# An antibody Fv against a loop of a cold shock domain

How does an antibody grip a surface made mostly of loop, with small side chains, exposed backbone and acidic groups that are comfortable in water? Any polar group it buries needs a partner to replace that water, and any hydrophobic side chain needs somewhere to lie. This is the problem posed by our target, a cold shock domain-containing protein from Betaproteobacteria.

The target sequence: MANARYRGILNAYNPVKGIGFIRREKGKDVFVLYSDFVTADGDSAAVVGTQIEFELEEPQSPKGPRAKNVIIVG

The starting Fv: VH: EVQLVESGGGLVQPGGSLRLSCAASEFTISSYAMSWVRQAPGKGLEWVSVIFKRGVTKYADSVKGRFTISRDSSKNTLYLQMNSLRAEDTAVYYCARLLGRDGFDYWGQGTLVTVSS VL: DIQMTQPPSPLFASVGDRVTITCRASQSISNYLAWYQQKPGKAPKLLIYKASTLQSGVPSRFSGSGSETEFTLTISSLQPDDFATYYCQQALRLPLTFGQGTKVEIK

Here is the predicted structure of the unmutated complex.
């Protein structure tokens, strides 16, 4: 079974620390790190409001959902 | 004009190590994502590794754990440390500048690595 | 991983021909597709990026089209300098992947 891909909007992103959150249409906000980006430009184009495609890290952490294989849709 | 010049290729036995260098001119290497891309004789192109502006490194599964990409900003030079070399690593290794999602806009002329007993 | 497929090589053509090379991605890559030209003993040269944008210094006889999974490189009137191997590459995400190449040879 292929890993599910989700879409959301980058709701918060600190470009210095490389830490942020993705707002989904459904569910909790999803934590993202700069190193989770697999877009060819890494996190360089990550700004608040950017559309994001991602997988959810499994198993989910007790601290909440975390993104992996993150792509900036643009 | 932008130039990328690779060096350090050669003949090495399986299990050996080799360090490739790529000297860049006319641009600051740390201001761009930089990659190694290889081409086995008579074959197609294979992405090997990238170092992003922020310093994050990523690797193809085929080289992960054996190869290390790095750079030295003071020498404006990109490196690829290759350990535990295998016959299937035999290729021309290109240094290339990755311009976001536009692809590789500049390439060196390549350096040949031959892994053979 | 995203697999890139090009038609079988070689493609035989004559000077003046309209040459079309196709490239298929195993999943959508939006328009993040690059085309490269490579001649024997030389590094690849970027021709087209974002599917249809011509790289600076590339002759206008080269054009690109397509999106999502199907892409085309067109040479409107083949010149002697255009006999080479052409690679497509998805530039969306890691691992960056190339098609196996299409060699354009003299007929």
């Amino acid at each position: 079974m292929a890993n599910a891909r989700y879409r959301g909007i980058l709701n918060a992103y600190n470009p210095v620390k490389g830490i942020g959150f993705i707002r989904r249409e459904k569910g909790k906000d999803v934590f993202v790190l700069y190193s989770d980006f697999v877009t060819a430009d890494g996190d360089s184009a990550a700004v608040v409001g950017t559309q994001i495609e991602f997988e959810l890290e499994e198993p989910q952490s007790p601290k909440g959902p975390r993104a992996k294989n993150v792509i900036i849709v643009g | 004009e932008v130039q990328l010049v690779e060096s350090g290729g050669g003949l090495v036995q399986p299990g050996g190590s080799l360090r490739l260098s790529c000297a860049a001119s006319e641009f600051t290497i740390s201001s761009y994502a930089m990659s190694w891309v290889r081409q086995a004789p008579g074959k197609g192109l294979e992405w090997v590794s990238v170092i992003f502006k922020r310093g994050v490194t990523k690797y193809a599964d085929s080289v992960k754990g054996r190869f290390t990409i790095s750079r030295d900003s003071s020498k404006n030079t990109l490196y690829l440390q290759m350990n535990s070399l295998r016959a299937e690593d035999t290729a021309v290794y290109y240094c290339a500048r990755l311009l976001g999602r536009d692809g590789f806009d500049y390439w060196g002329q390549g350096t040949l690595v031959t892994v053979s007993s | 991983d995203i697999q890139m497929t090009q038609p079988p090589s070689p493609l035989f053509a004559s000077v003046g021909d309209r040459v079309t090379i196709t490239c298929r991605a195993s999943q959508s890559i939006s328009n993040y597709l690059a085309w490269y030209q490579q001649k024997p003993g030389k590094a690849p040269k970027l021709l087209i990026y974002k599917a249809s944008t011509l790289q600076s210094g590339v002759p206008s006889r080269f054009s690109g089209s397509g999106s999502e999974t199907e892409f085309t490189l067109t040479i409107s009137s083949l010149q002697p300098d255009d006999f080479a191997t052409y690679y497509c590459q998805q530039a969306l995400r890691l691992p960056l992947t190339f098609g196996q190449g299409t060699k354009v040879e003299i007929k």

No experiment stands behind what follows: structures and outcomes alike are computed. Numbering runs sequentially along each chain rather than by an antibody scheme. Binder residues carry VH or VL, and all others belong to the target.

The site centres on the loop from Phe37 to Ser44. At the start, VL Leu94 and VL Leu92 pair their backbones with Val38 and Ala40, while VH Phe52 lies across Ala40, Asp41 and Gly42. VH Arg54 forms a salt bridge with Asp43 and hydrogen-bonds to the backbone of Pro15 and Val16. Each step mutates the best design so far and is compared with it.

## The CDR3 loops and CDR-H2

Step 1 changes VH arginine 101 to asparagine and VL arginine 93 to tyrosine, and predicted recognition of the target is far poorer. VH Arg101 ordinarily packs against Thr39, forms a salt bridge with Asp41 and reaches the backbone of Ile72. VL Arg93 lies on Val38 and Ile71, close to the like charge of Arg5. The variant cannot be placed reliably on the target, so we have no new contacts to read. Asparagine's shorter reach may matter, but the two mutations cannot be separated.

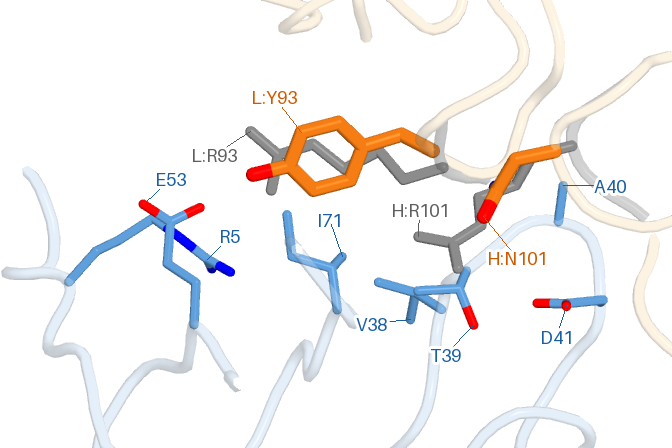
VL arginine 93 to tyrosine and VH arginine 101 to asparagine near Arg5, Asp41 and Ile71, with old side chains gray, new ones orange and target residues blue. Dashes in these pictures mark polar contacts in a single prediction; some don't hold up in repeat predictions, and the text doesn't count them.

Given VH phenylalanine 52 to lysine and VH lysine 58 to histidine, the step 2 variant is expected to roughly equal the best design so far. VH Lys52 gives up the ring's packing on Asp41 but hydrogen-bonds to the backbone of Phe37 and Thr39. VH His58 loses the lysine's bond to the Ser35 backbone and only grazes Phe37. Elsewhere, packing around Ala40 grows, while the VH Arg101 salt bridge and the VL Leu92 backbone bond disappear. Gains and losses seem to cancel.

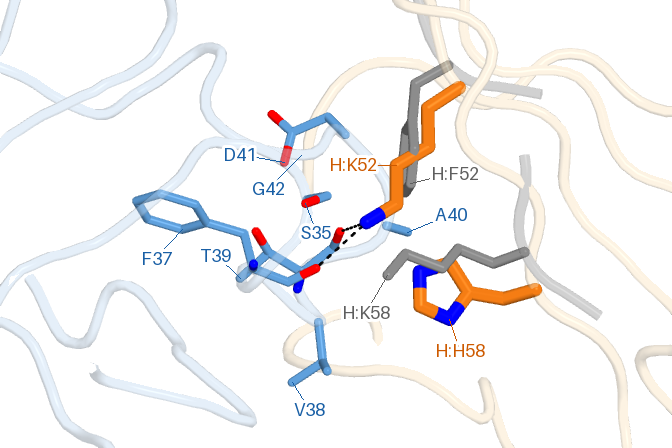
VH phenylalanine 52 to lysine and VH lysine 58 to histidine, with Ser35 and Phe37 through Gly42.

Step 3 is VL leucine 96 to glycine, and the prediction is no real difference. The leucine only brushes Ala40, and glycine makes no lasting contact. VH Leu98 and VL Leu94 pick up packing on Asp41 and Ala40 respectively, and the VH Arg101 salt bridge lapses. This side chain apparently contributes little.

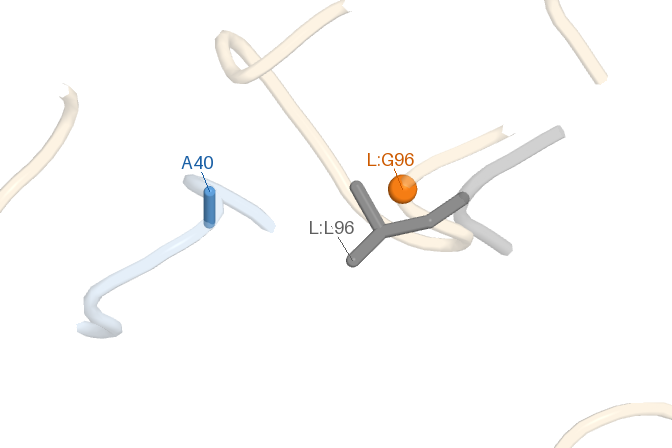
VL leucine 96 to glycine, beside Ala40.

With VL leucine 92 to proline and VL leucine 96 to tyrosine in step 4, the binder is predicted to bind far less readily. No dependable complex emerges. Proline has no amide hydrogen and restricts the backbone, which could spoil the pairing of VL Leu92 with Ala40. Tyrosine may also be too large where leucine just reaches that alanine.

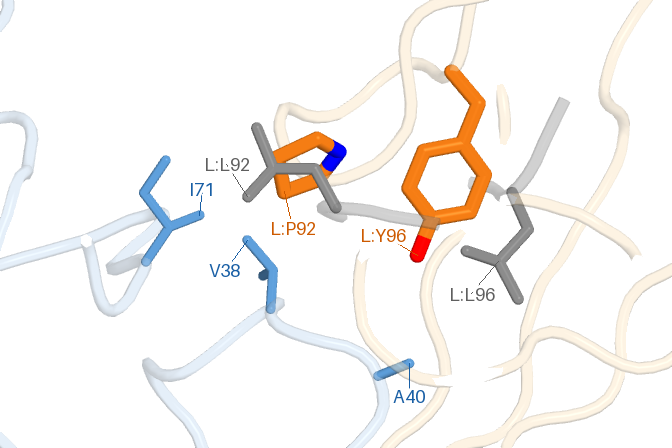
VL leucine 92 to proline and VL leucine 96 to tyrosine, with Val38, Ala40 and Ile71.

Should VH lysine 53 change to histidine, as in step 5, recognition is expected to continue much as before. Both side chains merely skim Ser44, so in this background there is little to gain or lose. The starting design remains our reference.

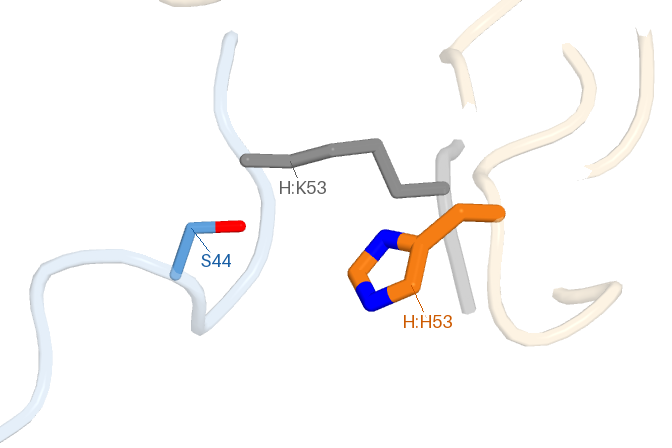
VH lysine 53 to histidine, beside Ser44.

## Around Ala40 and Asp41

Step 6 changes VH alanine 33 to serine, and predicted recognition is better. Neither residue touches the target consistently, and the VH Arg101 salt bridge to Asp41 is lost, so the contacts do not explain the gain. VH Ser33 is carried forward.

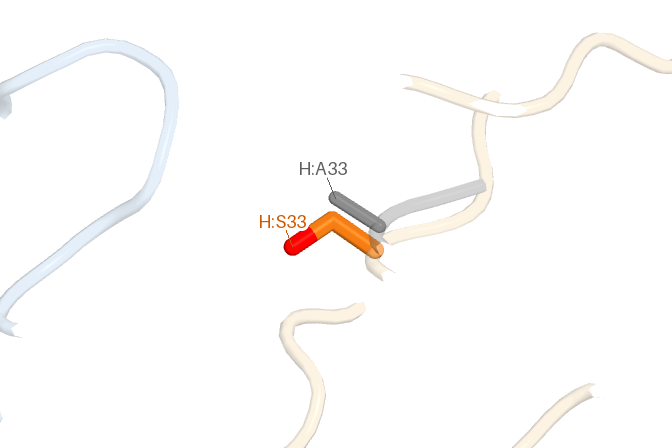
VH alanine 33 to serine, with no target residue close enough to be drawn.

Given VH phenylalanine 52 to serine and VH glycine 100 to tyrosine, step 7 is expected to fall short of the best design so far. Serine cannot reach Asp41 and Gly42, where the ring lay. VH Tyr100 does pack against Asp41 and Ser44, a stretch the glycine hardly reaches. Uncovering Gly42 is a plausible cost, since a glycine lets a ring lie flat against the backbone, though the tyrosine may carry a penalty of its own.

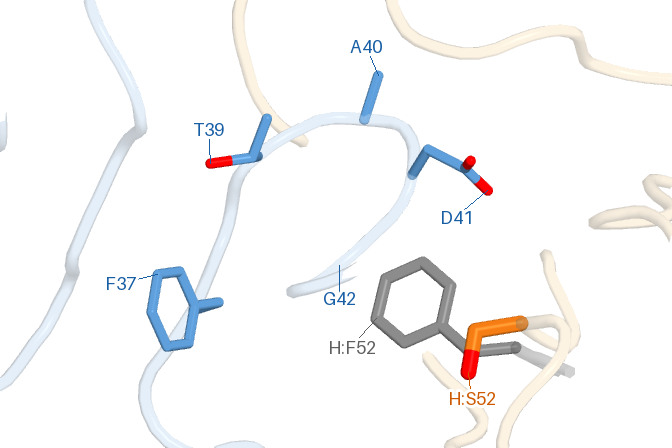
VH phenylalanine 52 to serine, with Phe37, Ala40, Asp41 and Gly42.

Step 8 pairs VH leucine 98 to phenylalanine with VL leucine 94 to phenylalanine, and the prediction is far worse. Both rings press on Ala40. VL Phe94 keeps the backbone bond to Val38, but its packing moves from that valine to Thr39 and Ala40. The VH Arg101 salt bridge returns, while VH Phe52 loses Asp41 and CDR-H2 lets go of Ser35. I suspect the added bulk displaces the target loop.

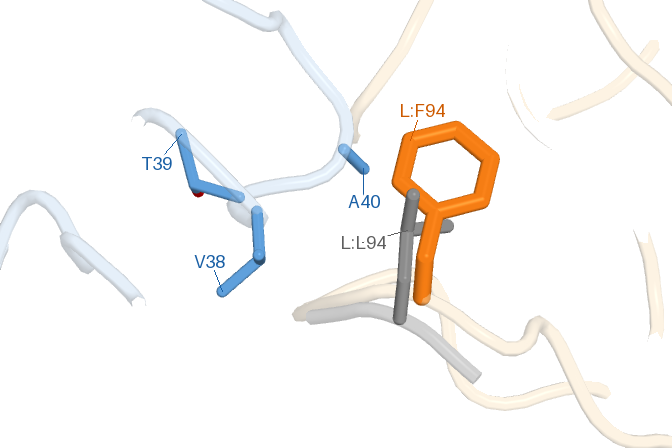
VL leucine 94 to phenylalanine, with Val38, Thr39 and Ala40.

With VH leucine 98 to tryptophan and VL arginine 93 to lysine in step 9, the binder is predicted to bind less readily. The tryptophan packs on Ala40 and hydrogen-bonds to its backbone, far more contact than the leucine makes. The lysine keeps Ile71 and no longer sits close to Arg5. Both look attractive locally, yet VH Val56 loses Ser35 and VH Arg101 loses Thr39. Crowding at VH 98 would fit this step and the previous one, although neither isolates it.

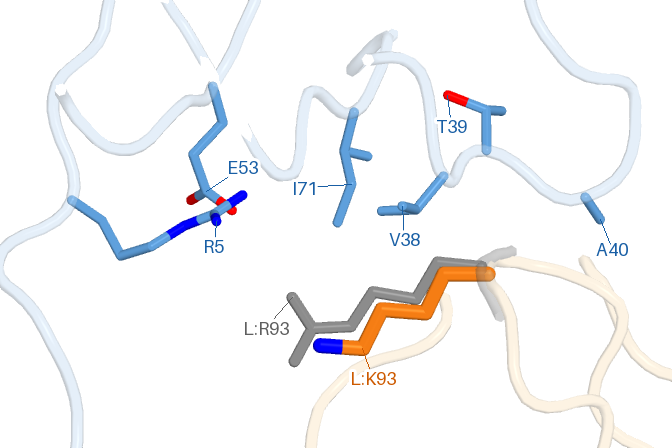
VL arginine 93 to lysine, with Arg5, Val38 and Ile71.

## CDR-H2 and its neighbours along Ser35 to Ser44

Should VH lysine 58 become tyrosine and VL alanine 91 become valine, as in step 10, recognition is expected to stay about the same. The tyrosine keeps the bond to the Ser35 backbone, adds one to the Phe37 backbone and packs on Val38. The valine, like the alanine, only grazes Ala40. Asp41 gains a hydrogen bond from VH Ser33 and a salt bridge from VH Lys53. Why this richer interface brings no advantage is unclear.

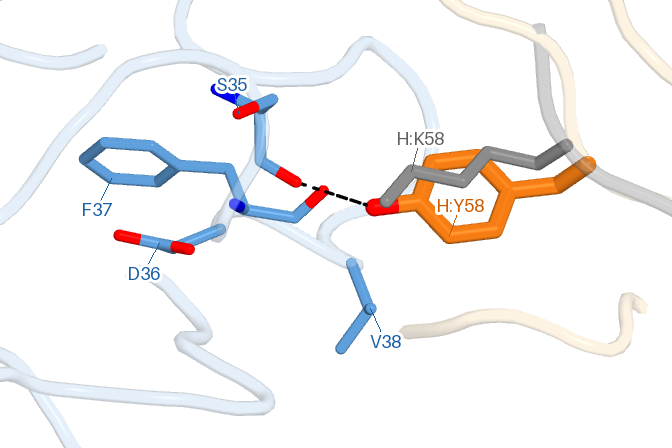
VH lysine 58 to tyrosine, with Ser35, Phe37 and Val38.

Step 11 makes VH phenylalanine 52 to lysine alone, and predicted recognition is far poorer. The lysine bonds to the Phe37 backbone and keeps Gly42, but the packing on Asp41 goes. VH Lys58 loses Ser35, and VL Leu94 shifts its packing from Val38 to Ala40. Unlike step 2, this variant has lysines at both VH 52 and VH 58, which may repel each other along the same stretch of backbone. It also differs in carrying VH Ser33.

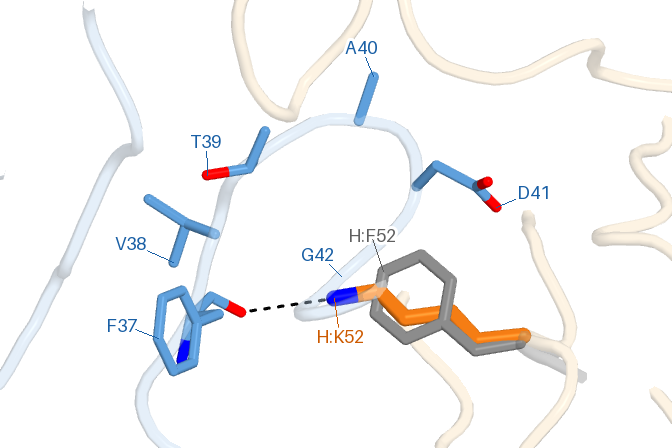
VH phenylalanine 52 to lysine, with Phe37 through Gly42.

Given VH lysine 53 to arginine and VH arginine 101 to valine, step 12 is expected to fall short of the best design so far. Where the lysine only skims Ser44, VH Arg53 hydrogen-bonds to it and forms a salt bridge with Asp41, which VH Ser33 also engages. Valine, however, gives up the packing on Thr39 and the bond to the Ile72 backbone. Together with step 1, this suggests that VH 101 needs a long hydrogen-bond donor.

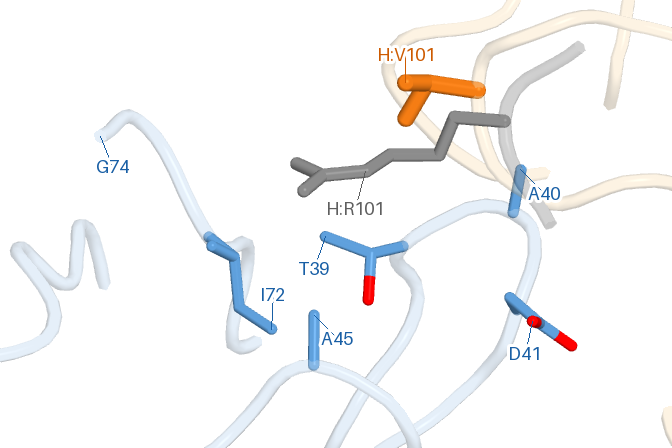
VH arginine 101 to valine, with Thr39, Asp41, Ile72 and Gly74.

Step 13 combines VH lysine 58 to histidine with VL alanine 91 to valine, and the prediction is better. The histidine drops the Ser35 bond and only brushes Phe37 and Val38, while the valine stays at the margin of Ala40. As in step 10, VH Ser33 and VH Lys53 engage Asp41 and VH Leu98 packs on Ala40, so the shared valine may help seat the loop. The two variants differ only at VH 58, where histidine is favored over tyrosine despite touching less. Both mutations are carried forward.

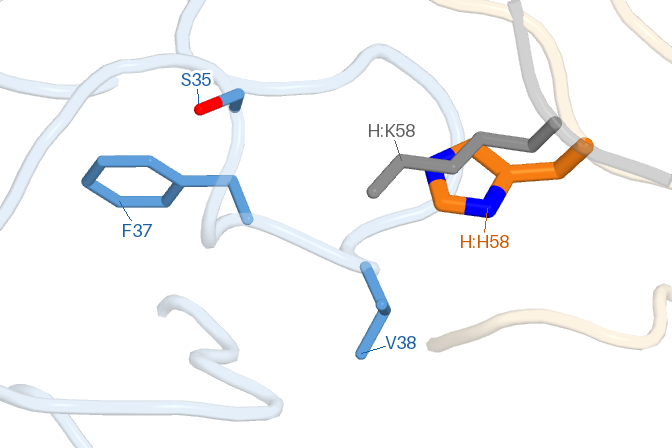
VH lysine 58 to histidine, with Ser35, Phe37 and Val38.

With VH phenylalanine 52 to lysine and VH leucine 99 to asparagine in step 14, the binder is predicted to bind about as before. VH Lys52 again trades packing on Asp41 for bonds to the Phe37 and Thr39 backbone, and neither residue at VH 99 holds a contact. Asp41 loses VH Lys53 and VH Ser33, the serine turning to the Ala40 backbone. Both variants that tolerate VH Lys52 have VH His58, which fits the idea of repulsion without proving it. VH Phe52 stays.

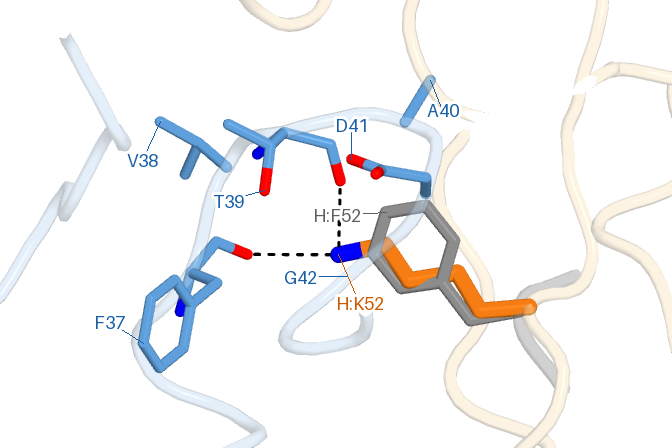
VH phenylalanine 52 to lysine, with Phe37, Thr39, Ala40 and Asp41.

## The loop from Val38 to Ser44

Should VL leucine 94 change to tryptophan, as in step 15, recognition is expected to deteriorate. The tryptophan preserves the backbone bond and packing at Val38, and adds packing and a hydrogen bond at Ala40. Meanwhile VH Phe52 loses Ala40 and VH Val56 loses Ser35. Here the mutation stands alone, and it echoes step 8: an aromatic ring at VL 94 seems to gain its contacts at the expense of CDR-H2.

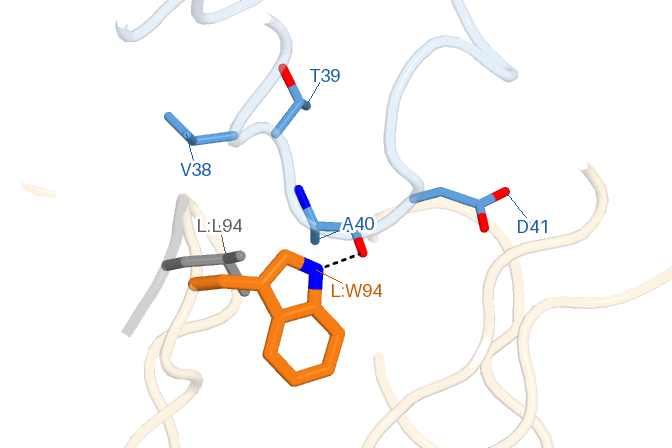
VL leucine 94 to tryptophan, with Val38 through Asp41.

Step 16 changes VH serine 33 to threonine and VH leucine 99 to asparagine, and predicted recognition is better. Threonine keeps the hydrogen bond to Asp41, and its methyl group may steady the hydroxyl. VH 99 still has no lasting contact with the target. The contacts therefore do not reveal which mutation helps, and both are carried forward.

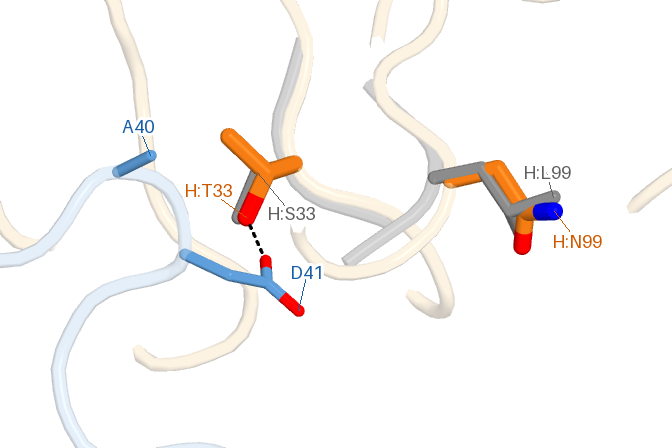
VH serine 33 to threonine and VH leucine 99 to asparagine, with Ala40 and Asp41.

Given VH lysine 53 to phenylalanine, step 17 is expected to fall short of the best design so far. The lysine now forms a salt bridge with Asp41 and a hydrogen bond with Ser44, whereas the ring only packs on Ser44. Histidine probably costs nothing in step 5 because the lysine has not yet made these polar contacts.

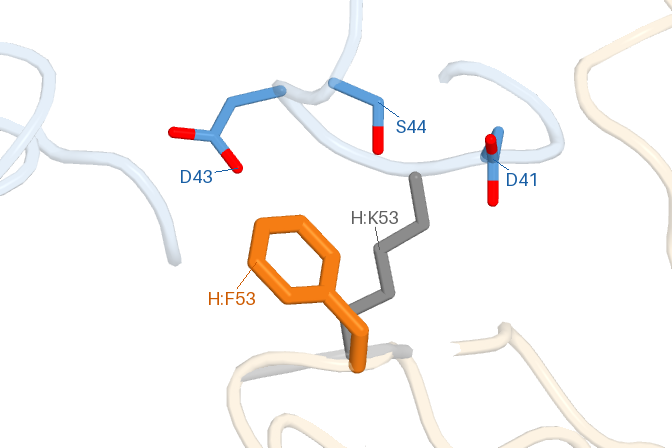
VH lysine 53 to phenylalanine, with Asp41, Asp43 and Ser44.

## What this surface asks of a binder

The best design overall comes from step 16 and carries VH Thr33, VH His58, VH Asn99 and VL Val91. It is predicted to bind far better than the starting Fv, with a confidently modelled interface.

Its sequence: VH: EVQLVESGGGLVQPGGSLRLSCAASEFTISSYTMSWVRQAPGKGLEWVSVIFKRGVTHYADSVKGRFTISRDSSKNTLYLQMNSLRAEDTAVYYCARLNGRDGFDYWGQGTLVTVSS VL: DIQMTQPPSPLFASVGDRVTITCRASQSISNYLAWYQQKPGKAPKLLIYKASTLQSGVPSRFSGSGSETEFTLTISSLQPDDFATYYCQQVLRLPLTFGQGTKVEIK

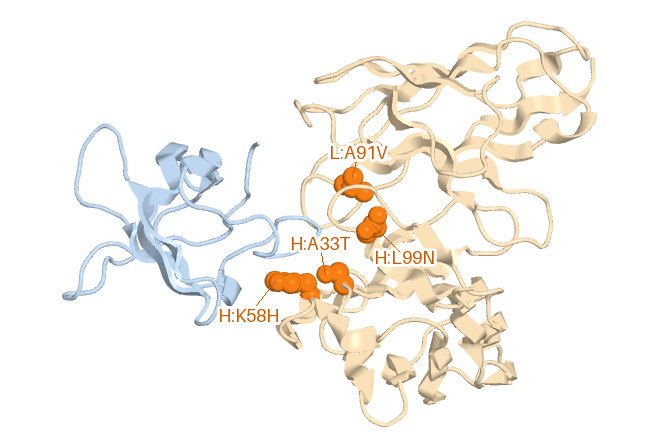
The whole final complex, target pale blue and binder pale orange, with side chains that differ from the start as orange spheres.

The predictions favor polar partners for the acidic part of the loop: a small hydroxyl side chain at VH 33 and a positive charge at VH 53, both directed at Asp41. A salt bridge from VH Arg101 to that aspartate appears dispensable, but the arginine's reach to Thr39 and the backbone of Ile72 and Gly74 seems worth keeping. VH Arg54 on Asp43, VH Val56 on Tyr34 and Ser35, and VL Tyr32 on Gly74 complete the rim, though no step mutates them.

Along Val38 to Gly42, the predictions favor a close fit. That means backbone pairing from VL Leu92 and VL Leu94, leucine-sized packing at VH 98 and VL 94, and phenylalanine over the loop at VH 52. Histidine at VH 58 is favored in the company of VL Val91.

They argue against an aromatic ring at VL 94 or VH 53. Less certainly, they also disfavor aromatic bulk at VH 98, proline at VL 92, a short side chain at VH 101, and lysines at VH 52 and VH 58 together. Around Ala40 especially, a larger side chain should be judged by the contacts its neighbours lose as well as by those it makes.